Shaping a minibinder against a phosphoribosyltransferase domain

How does a small protein hold on to an exposed beta strand? The strand's backbone offers hydrogen bonds, but water competes for them, and the surrounding side chains mix hydrophobic surface with charge. That was the problem posed by our target, a phosphoribosyltransferase domain-containing protein.

The target sequence: MAAKKNIPEAWKNQWSKFMFNFFDYLPTKYEANKREWSIRRMIWDFKDGKRSASVAELVAKKMREQFGAEVCNVTLVCIPASSGEKNEIRYKAFAEEVARMTGCRNAYKAITIEGGRLAIHETKAAKTVQTVEVIKFDKRFFKGKKCLVFDDILTQGHSYARFACALETLGAEVLGGYFLGKTILL

The starting minibinder, of 66 residues: GLTSSEAIEEVKDAQVSEIRKKGGKIVSVEVLKLPDNRAALTILPEKGDLLIMIIFTIKSDVPDDN

Structure prediction before any mutation:
Amino acid sequence: MAAKKNIPEAWKNQWSKFMFNFFDYLPTKYEANKREWSIRRMIWDFKDGKRSASVAELVAKKMREQFGAEVCNVTLVCIPASSGEKNEIRYKAFAEEVARMTGCRNAYKAITIEGGRLAIHETKAAKTVQTVEVIKFDKRFFKGKKCLVFDDILTQGHSYARFACALETLGAEVLGGYFLGKTILL
Amino acid sequence: GLTSSEAIEEVKDAQVSEIRKKGGKIVSVEVLKLPDNRAALTILPEKGDLLIMIIFTIKSDVPDDN
């Protein structure tokens, strides 16, 4: 039997929370019209840190509309990029701007990313394992926090669910997720 | 060669052993097989300030047993 990955029950619970996407993202394998191309370029620019302020305005507006006076009690948690360098480019200024605009708590410094081989030992599995991302969460920061998770692109929601569950293991409450784009599958 | 499941287990055992070798205790360990030949290993050590999540890609030519 091909091992269909068992989807943890906890992931299904995370998917029942709100998951809001600002745009529909059409993958490059499809032909795109002008608007679809502009959405692609905006998302690609955001990944490279080029639209941090304008995307922060979109997110901040939605947060104020959704959370009102309670927005200052919300902690913004960005799902990290694949390396510390990429994460800094993509999310540092963005998270600071959202926090400035809303008064929300900023979790940027509470999650660190160490890419590469730091987590791999020189053991028997080394030749079978390729890439390693090590993500470290500050236990004390997250306990008791009400977290809004942000990611740049939503596909199947596995990364969201995994991070949301990790936050809840730390004693946080995950409110739901905001996503700049959601992949359209035709 | 190792199957994907055997490689995942070896990575888990190595990380747990590394923590214990340095005198650490572990509150919880969770391993999840992910799409696209990846796995996630989440470790909550008893001591220290961090929860650790390790996401890694596995290349295995040996299929898992059914």

At the outset, the binder's third strand ran along the target from T128 to K139, pairing backbone to backbone, while its first helix lay near target residues A119 to T128. Nothing here was measured; every structure and binding effect was computed.

1. Per the model, A14V with K22E probably did not alter affinity. In the binder's helix, A14 had only grazed target T123, whereas valine rested against both A119 and T123. Position 22 had no lasting contact in either form. The added packing brought no evident benefit, so the starting design stayed.

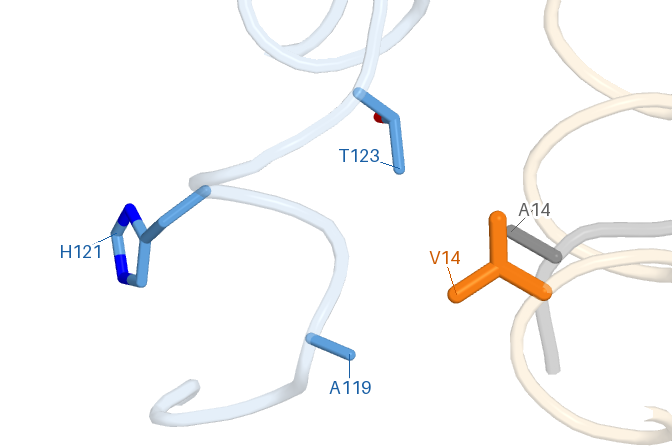
A14V beside target A119, H121 and T123, with the old side chain gray, the new one orange and target residues blue. Here and below, any dashes link polar atoms that lie close in one sampled model; the text goes by what most predictions agree on, which may be fewer bonds.

2. The A40H mutant was predicted to lose a great deal of affinity. Alanine, on the binder's second strand, had scarcely reached target R162; histidine packed against it and formed a hydrogen bond. But the binder shifted, and its L44 and G48 lost their hold on target K139. The ring probably needed more room than the original arrangement allowed.

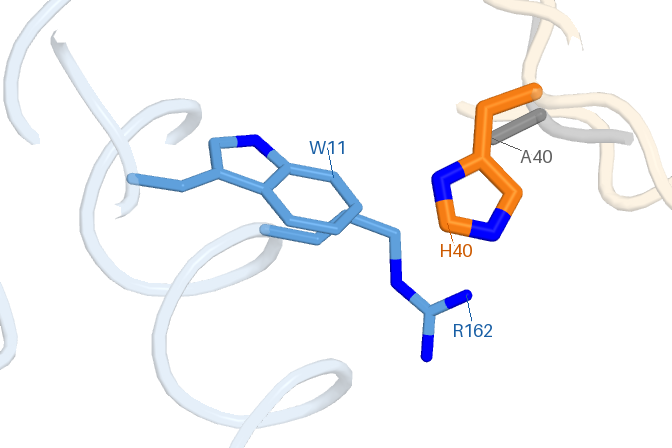
A40H with target W11 and R162.

3. The pair E18D and I55E was worth a look, because it impaired modelled binding. Binder D18 picked up target A119. Binder E55 kept its backbone bond to target E133 and formed a salt bridge with R162, but also put negative charge beside E133. Repulsion may have outweighed the bridge, though contacts with target K139 were lost too, and neither mutation was tested alone.

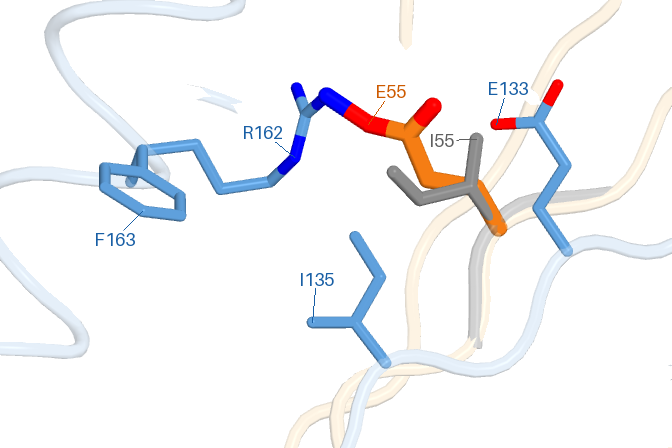
I55E among target E133, I135, R162 and F163.

4. What Q15F with I52M did to predicted binding was improve it. In the binder's helix, glutamine's hydrogen bond to the backbone of target A119 gave way to a phenyl ring lying against A119, V132 and V134. On the pairing strand, methionine settled against target K136, which isoleucine had only brushed. Either could have helped by burying nonpolar surface, and both entered the best design so far.

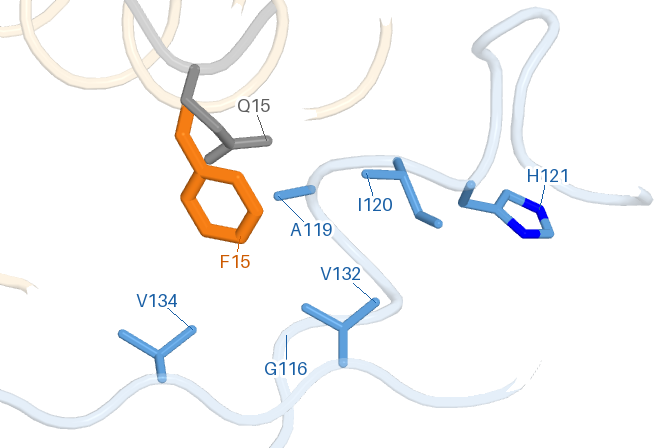
Q15F with target residues including A119, I120, V132 and V134.

5. Swapping in P45Y was expected to leave a far stronger binder, and it was carried forward. Proline had by now been only marginally in touch with target K139, and tyrosine found no stable partner, so direct contacts did not explain the gain. Proline lacks an amide hydrogen and suits strands poorly; removing it may have relaxed the binder's second strand. Elsewhere, binder F15 moved from target A119 and V132 to L118 and I120, and binder L32 reached target H158.

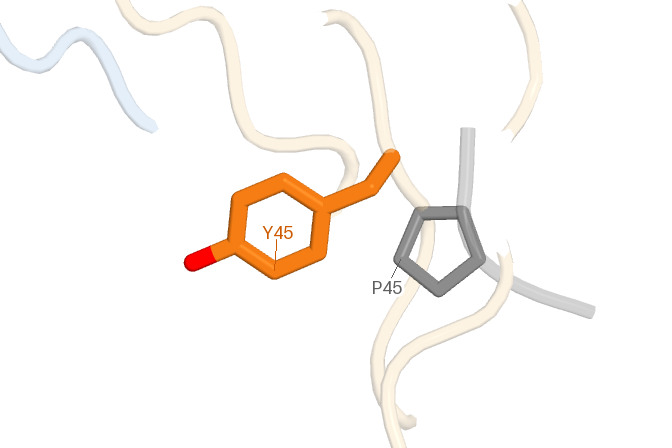
P45Y, with no target residue near enough to draw.

6. According to the model, M52R, I54F, I55W and T57N together probably lowered affinity sharply. All lay on the pairing strand. Arginine brought positive charge close to target K136, while phenylalanine kept isoleucine's partners, target L118 and V134. Tryptophan spread across target E133, I135, S159 and R162, and asparagine gave up threonine's packing against target Q130. The backbone bonds survived, suggesting a problem of side-chain charge or fit, though no single mutation could be blamed.

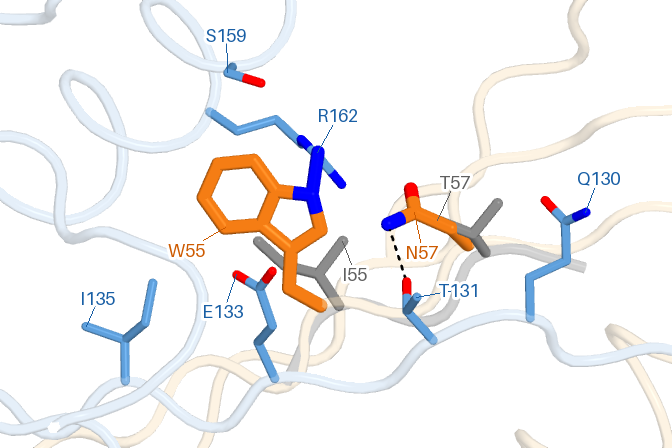
I55W and T57N with target Q130, T131, E133, I135, S159 and R162.

7. The K47L mutant was predicted to keep the affinity of the best design so far. Neither lysine nor leucine at this second-strand position engaged the target consistently, which probably explained the indifference. It was not retained.

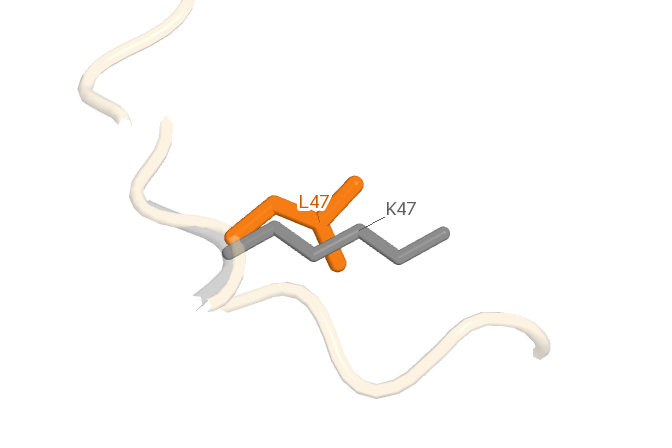
K47L, with no target residue within drawing range.

8. The combination S4L, F15S, K22E and M52I deserved attention, because it improved computed binding. Binder positions 4 and 22 stayed out of contact, and isoleucine lay against target K136 as methionine had. Serine largely gave up the ring's contacts with target L118 and I120, while binder F56 gained I120 and V129. Perhaps the smaller residue let F56 settle in, but no mutant isolated that effect. All four mutations passed into the best design so far.

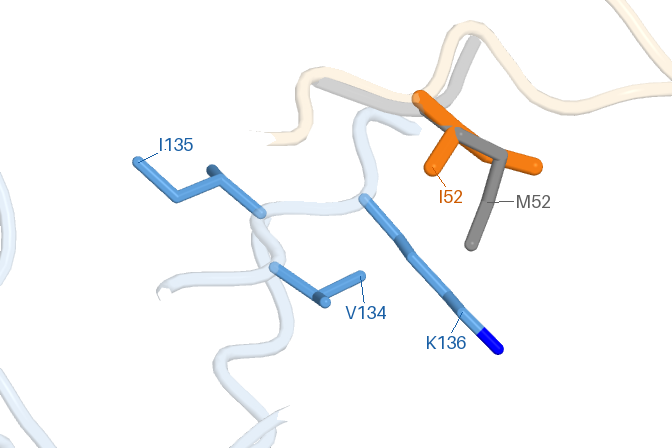
M52I beside target V134, I135 and K136.

9. What L44W with I58S did to predicted binding was reduce it greatly. Binder L44 had sat against A166 and T169 on a target helix; tryptophan met R162 and A166 instead. On the pairing strand, serine only skimmed target T128, where isoleucine had packed, and neighboring binder T57 lost its side-chain contacts with target Q130 and T131. Too much bulk at one site, too little at the other, or both could have been responsible.

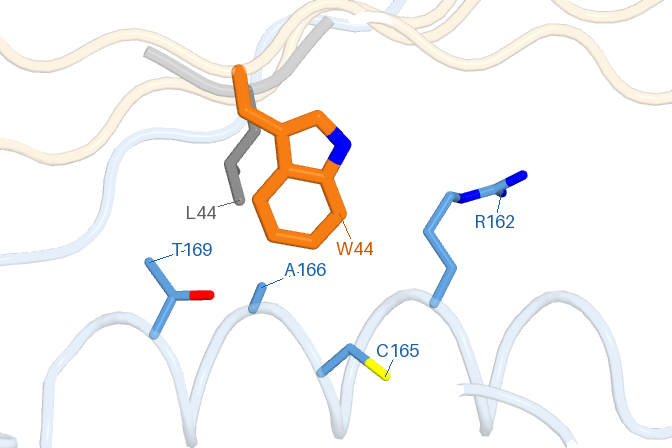
L44W with target R162, C165, A166 and T169.

10. Introducing E46I left an about equally good binder in the model. Glutamate, on the second strand, had formed a salt bridge with target K139, and isoleucine leaned against the same lysine. Because lysine offers both a charged tip and a hydrocarbon stem, one contact may have substituted for the other. Glutamate stayed.

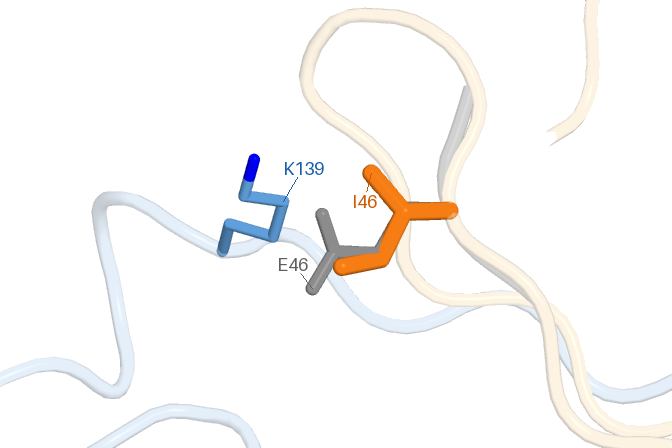
E46I next to target K139.

11. Per the model, K59E probably made no difference to affinity, and it was not adopted. Both residues bonded to the backbone of target T128 and rested against Q130. Neither interaction required a particular charge, which presumably made the reversal tolerable.

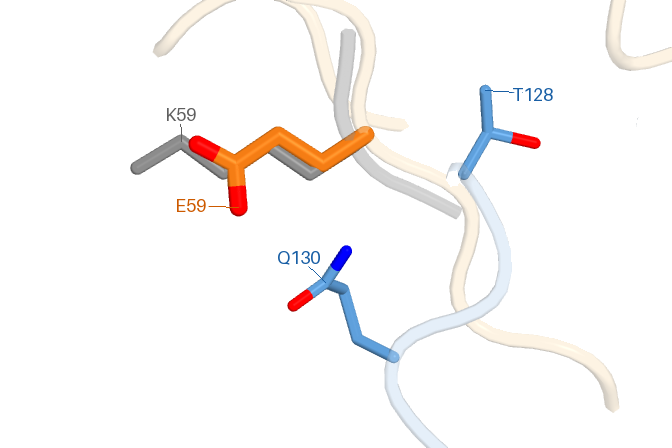
K59E with target T128 and Q130.

12. The mutant carrying A14Y, E18V, E30K and D49Q was expected to match the best design so far in affinity. Tyrosine reached much further than alanine, covering target A119, I120 and T123 and bonding to the A119 backbone. Valine lost a faint contact with target A119, and lysine let go of target P8. Glutamine kept the backbone bond to target K139 but replaced the R140 salt bridge with a hydrogen bond and packing. Gains and losses may have cancelled, and none of these mutations was kept.

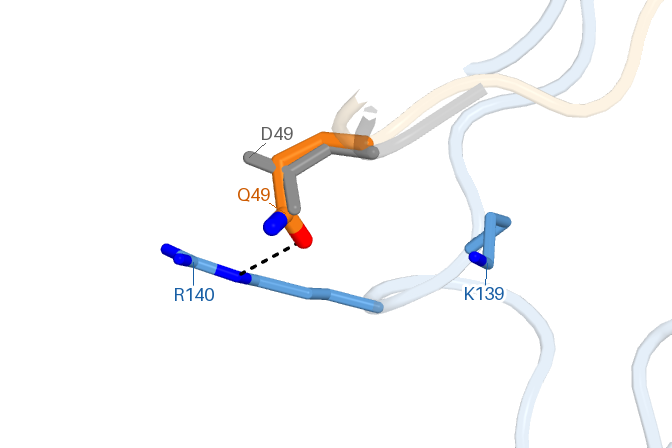
D49Q beside target K139 and R140.

13. E18Q with P35E was worth examining, because it did not move predicted binding. Binder position 18 remained at the fringe of target A119, and glutamate lost proline's contact with target M1. That contact at the chain's tip apparently mattered little, and the design stood unchanged.

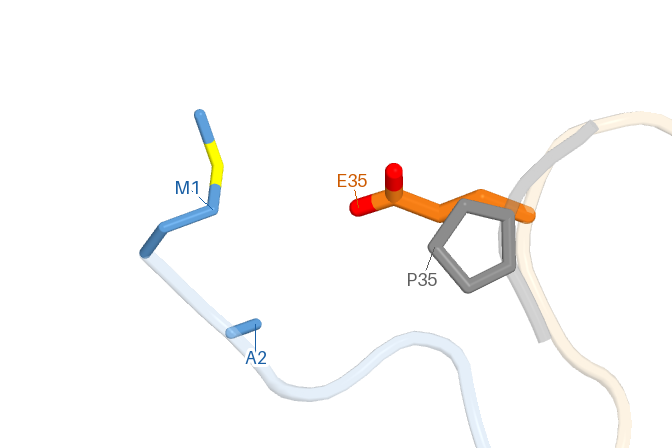
P35E with target M1 and A2.

14. What L50V did to modelled binding was essentially nothing. Leucine, early in the pairing strand, had made only glancing contact with target K136 through K139; valine sat more closely against K136. Trading one aliphatic side chain for another seemed too modest a change to matter here, and leucine remained.

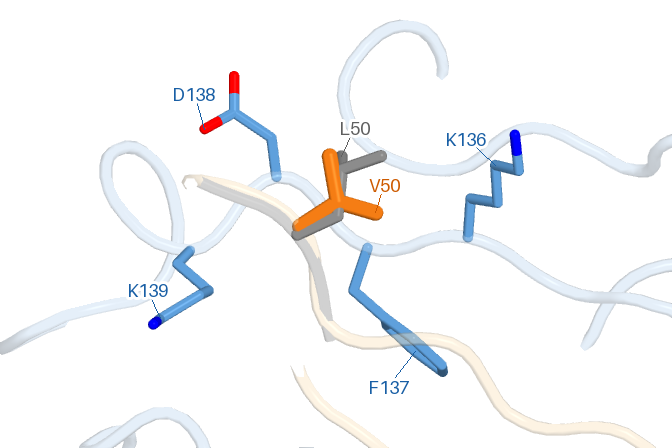
L50V along target K136, F137, D138 and K139.

15. Swapping in E10V was predicted to leave the binder about as strong as before. Glutamate, in the helix, had lain against target K124 and bonded to its backbone. Valine lost that bond but touched target T123, K124 and A125, so wider packing may have compensated. It was not carried forward.

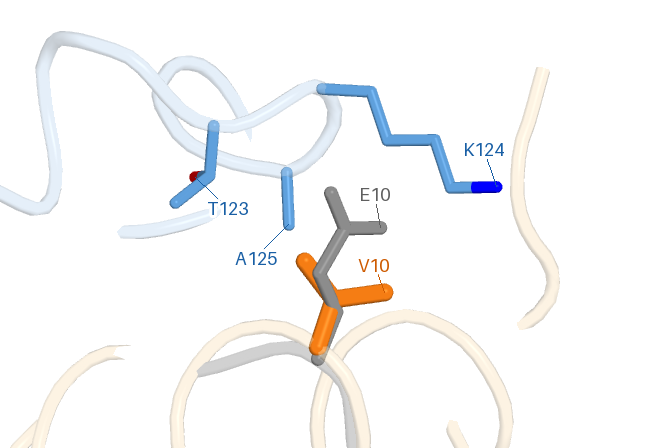
E10V with target T123, K124 and A125.

16. By the model's account, V11R, E30F, L32R and M53K together probably cost a great deal of affinity. Binder R11 kept target V129 and added E122, while binder F30 lost target P8. Binder L32 had nestled against target W11 and H158; arginine abandoned both and sat near the like-charged R162. Lysine at binder position 53 held on to target I135 but lost methionine's packing against R162. Replacing hydrophobic contacts with positive charge near an arginine was a plausible cause, although the mutations were not separated.

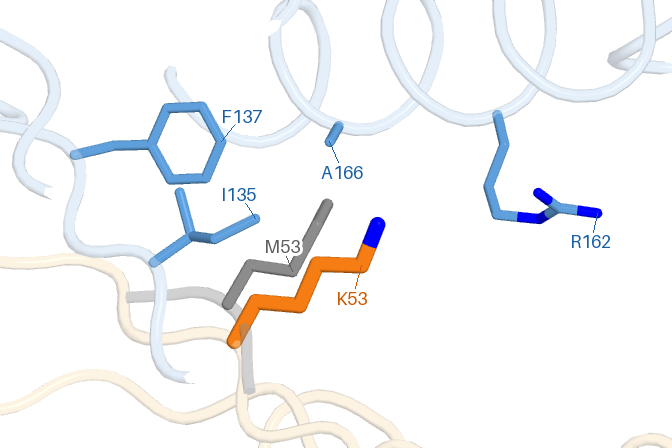
M53K among target I135, F137, R162 and A166.

The best design overall was mutant 8, with a confidently modelled interface and far better predicted binding than the start. Its net mutations were S4L, Q15S, K22E and P45Y, position 52 having returned to isoleucine.

Its sequence: GLTLSEAIEEVKDASVSEIRKEGGKIVSVEVLKLPDNRAALTILYEKGDLLIMIIFTIKSDVPDDN

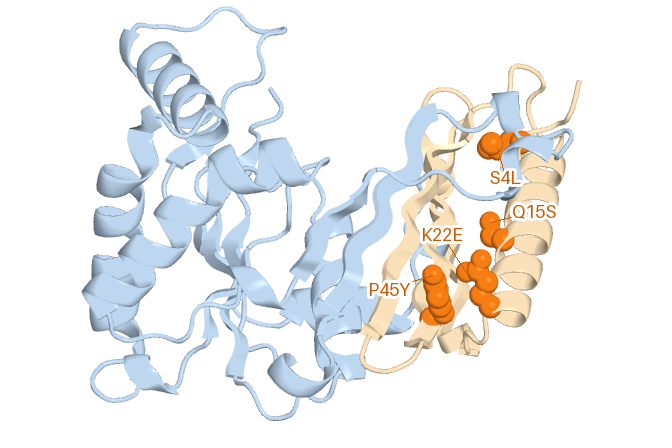
The final complex, with the target pale blue, the binder pale orange and side chains that differ from the start as orange spheres.

So what did this target want? The predictions favored a binder strand whose L51, M53, I55, T57 and K59 paired with the target backbone from F137 to T128, extended by binder D49 at target K139 and R140. Around it, they favored hydrophobic side chains: binder L51 against target F137 and L170, binder M53 against target I135 and R162, and binder I54 and F56 over target L118, I120, V129, V132 and V134. Binder L32 and L44 supplied medium-sized nonpolar contacts to the target's helices. The only gain traceable to a single mutation came from tyrosine replacing proline at binder position 45, without any firm target contact of its own.

The predictions tolerated changes of charge at binder positions 10, 46, 47 and 59, but preferred small alanine to histidine at 40. Less certainly, since these mutations came in groups, they disfavored tryptophan at binder positions 44 and 55, serine at 58, negative charge at 55, and positive charge at 32, 52 and 53. Overall, they favored preserving the fit of the paired strand and its hydrophobic flanks over simply adding contacts.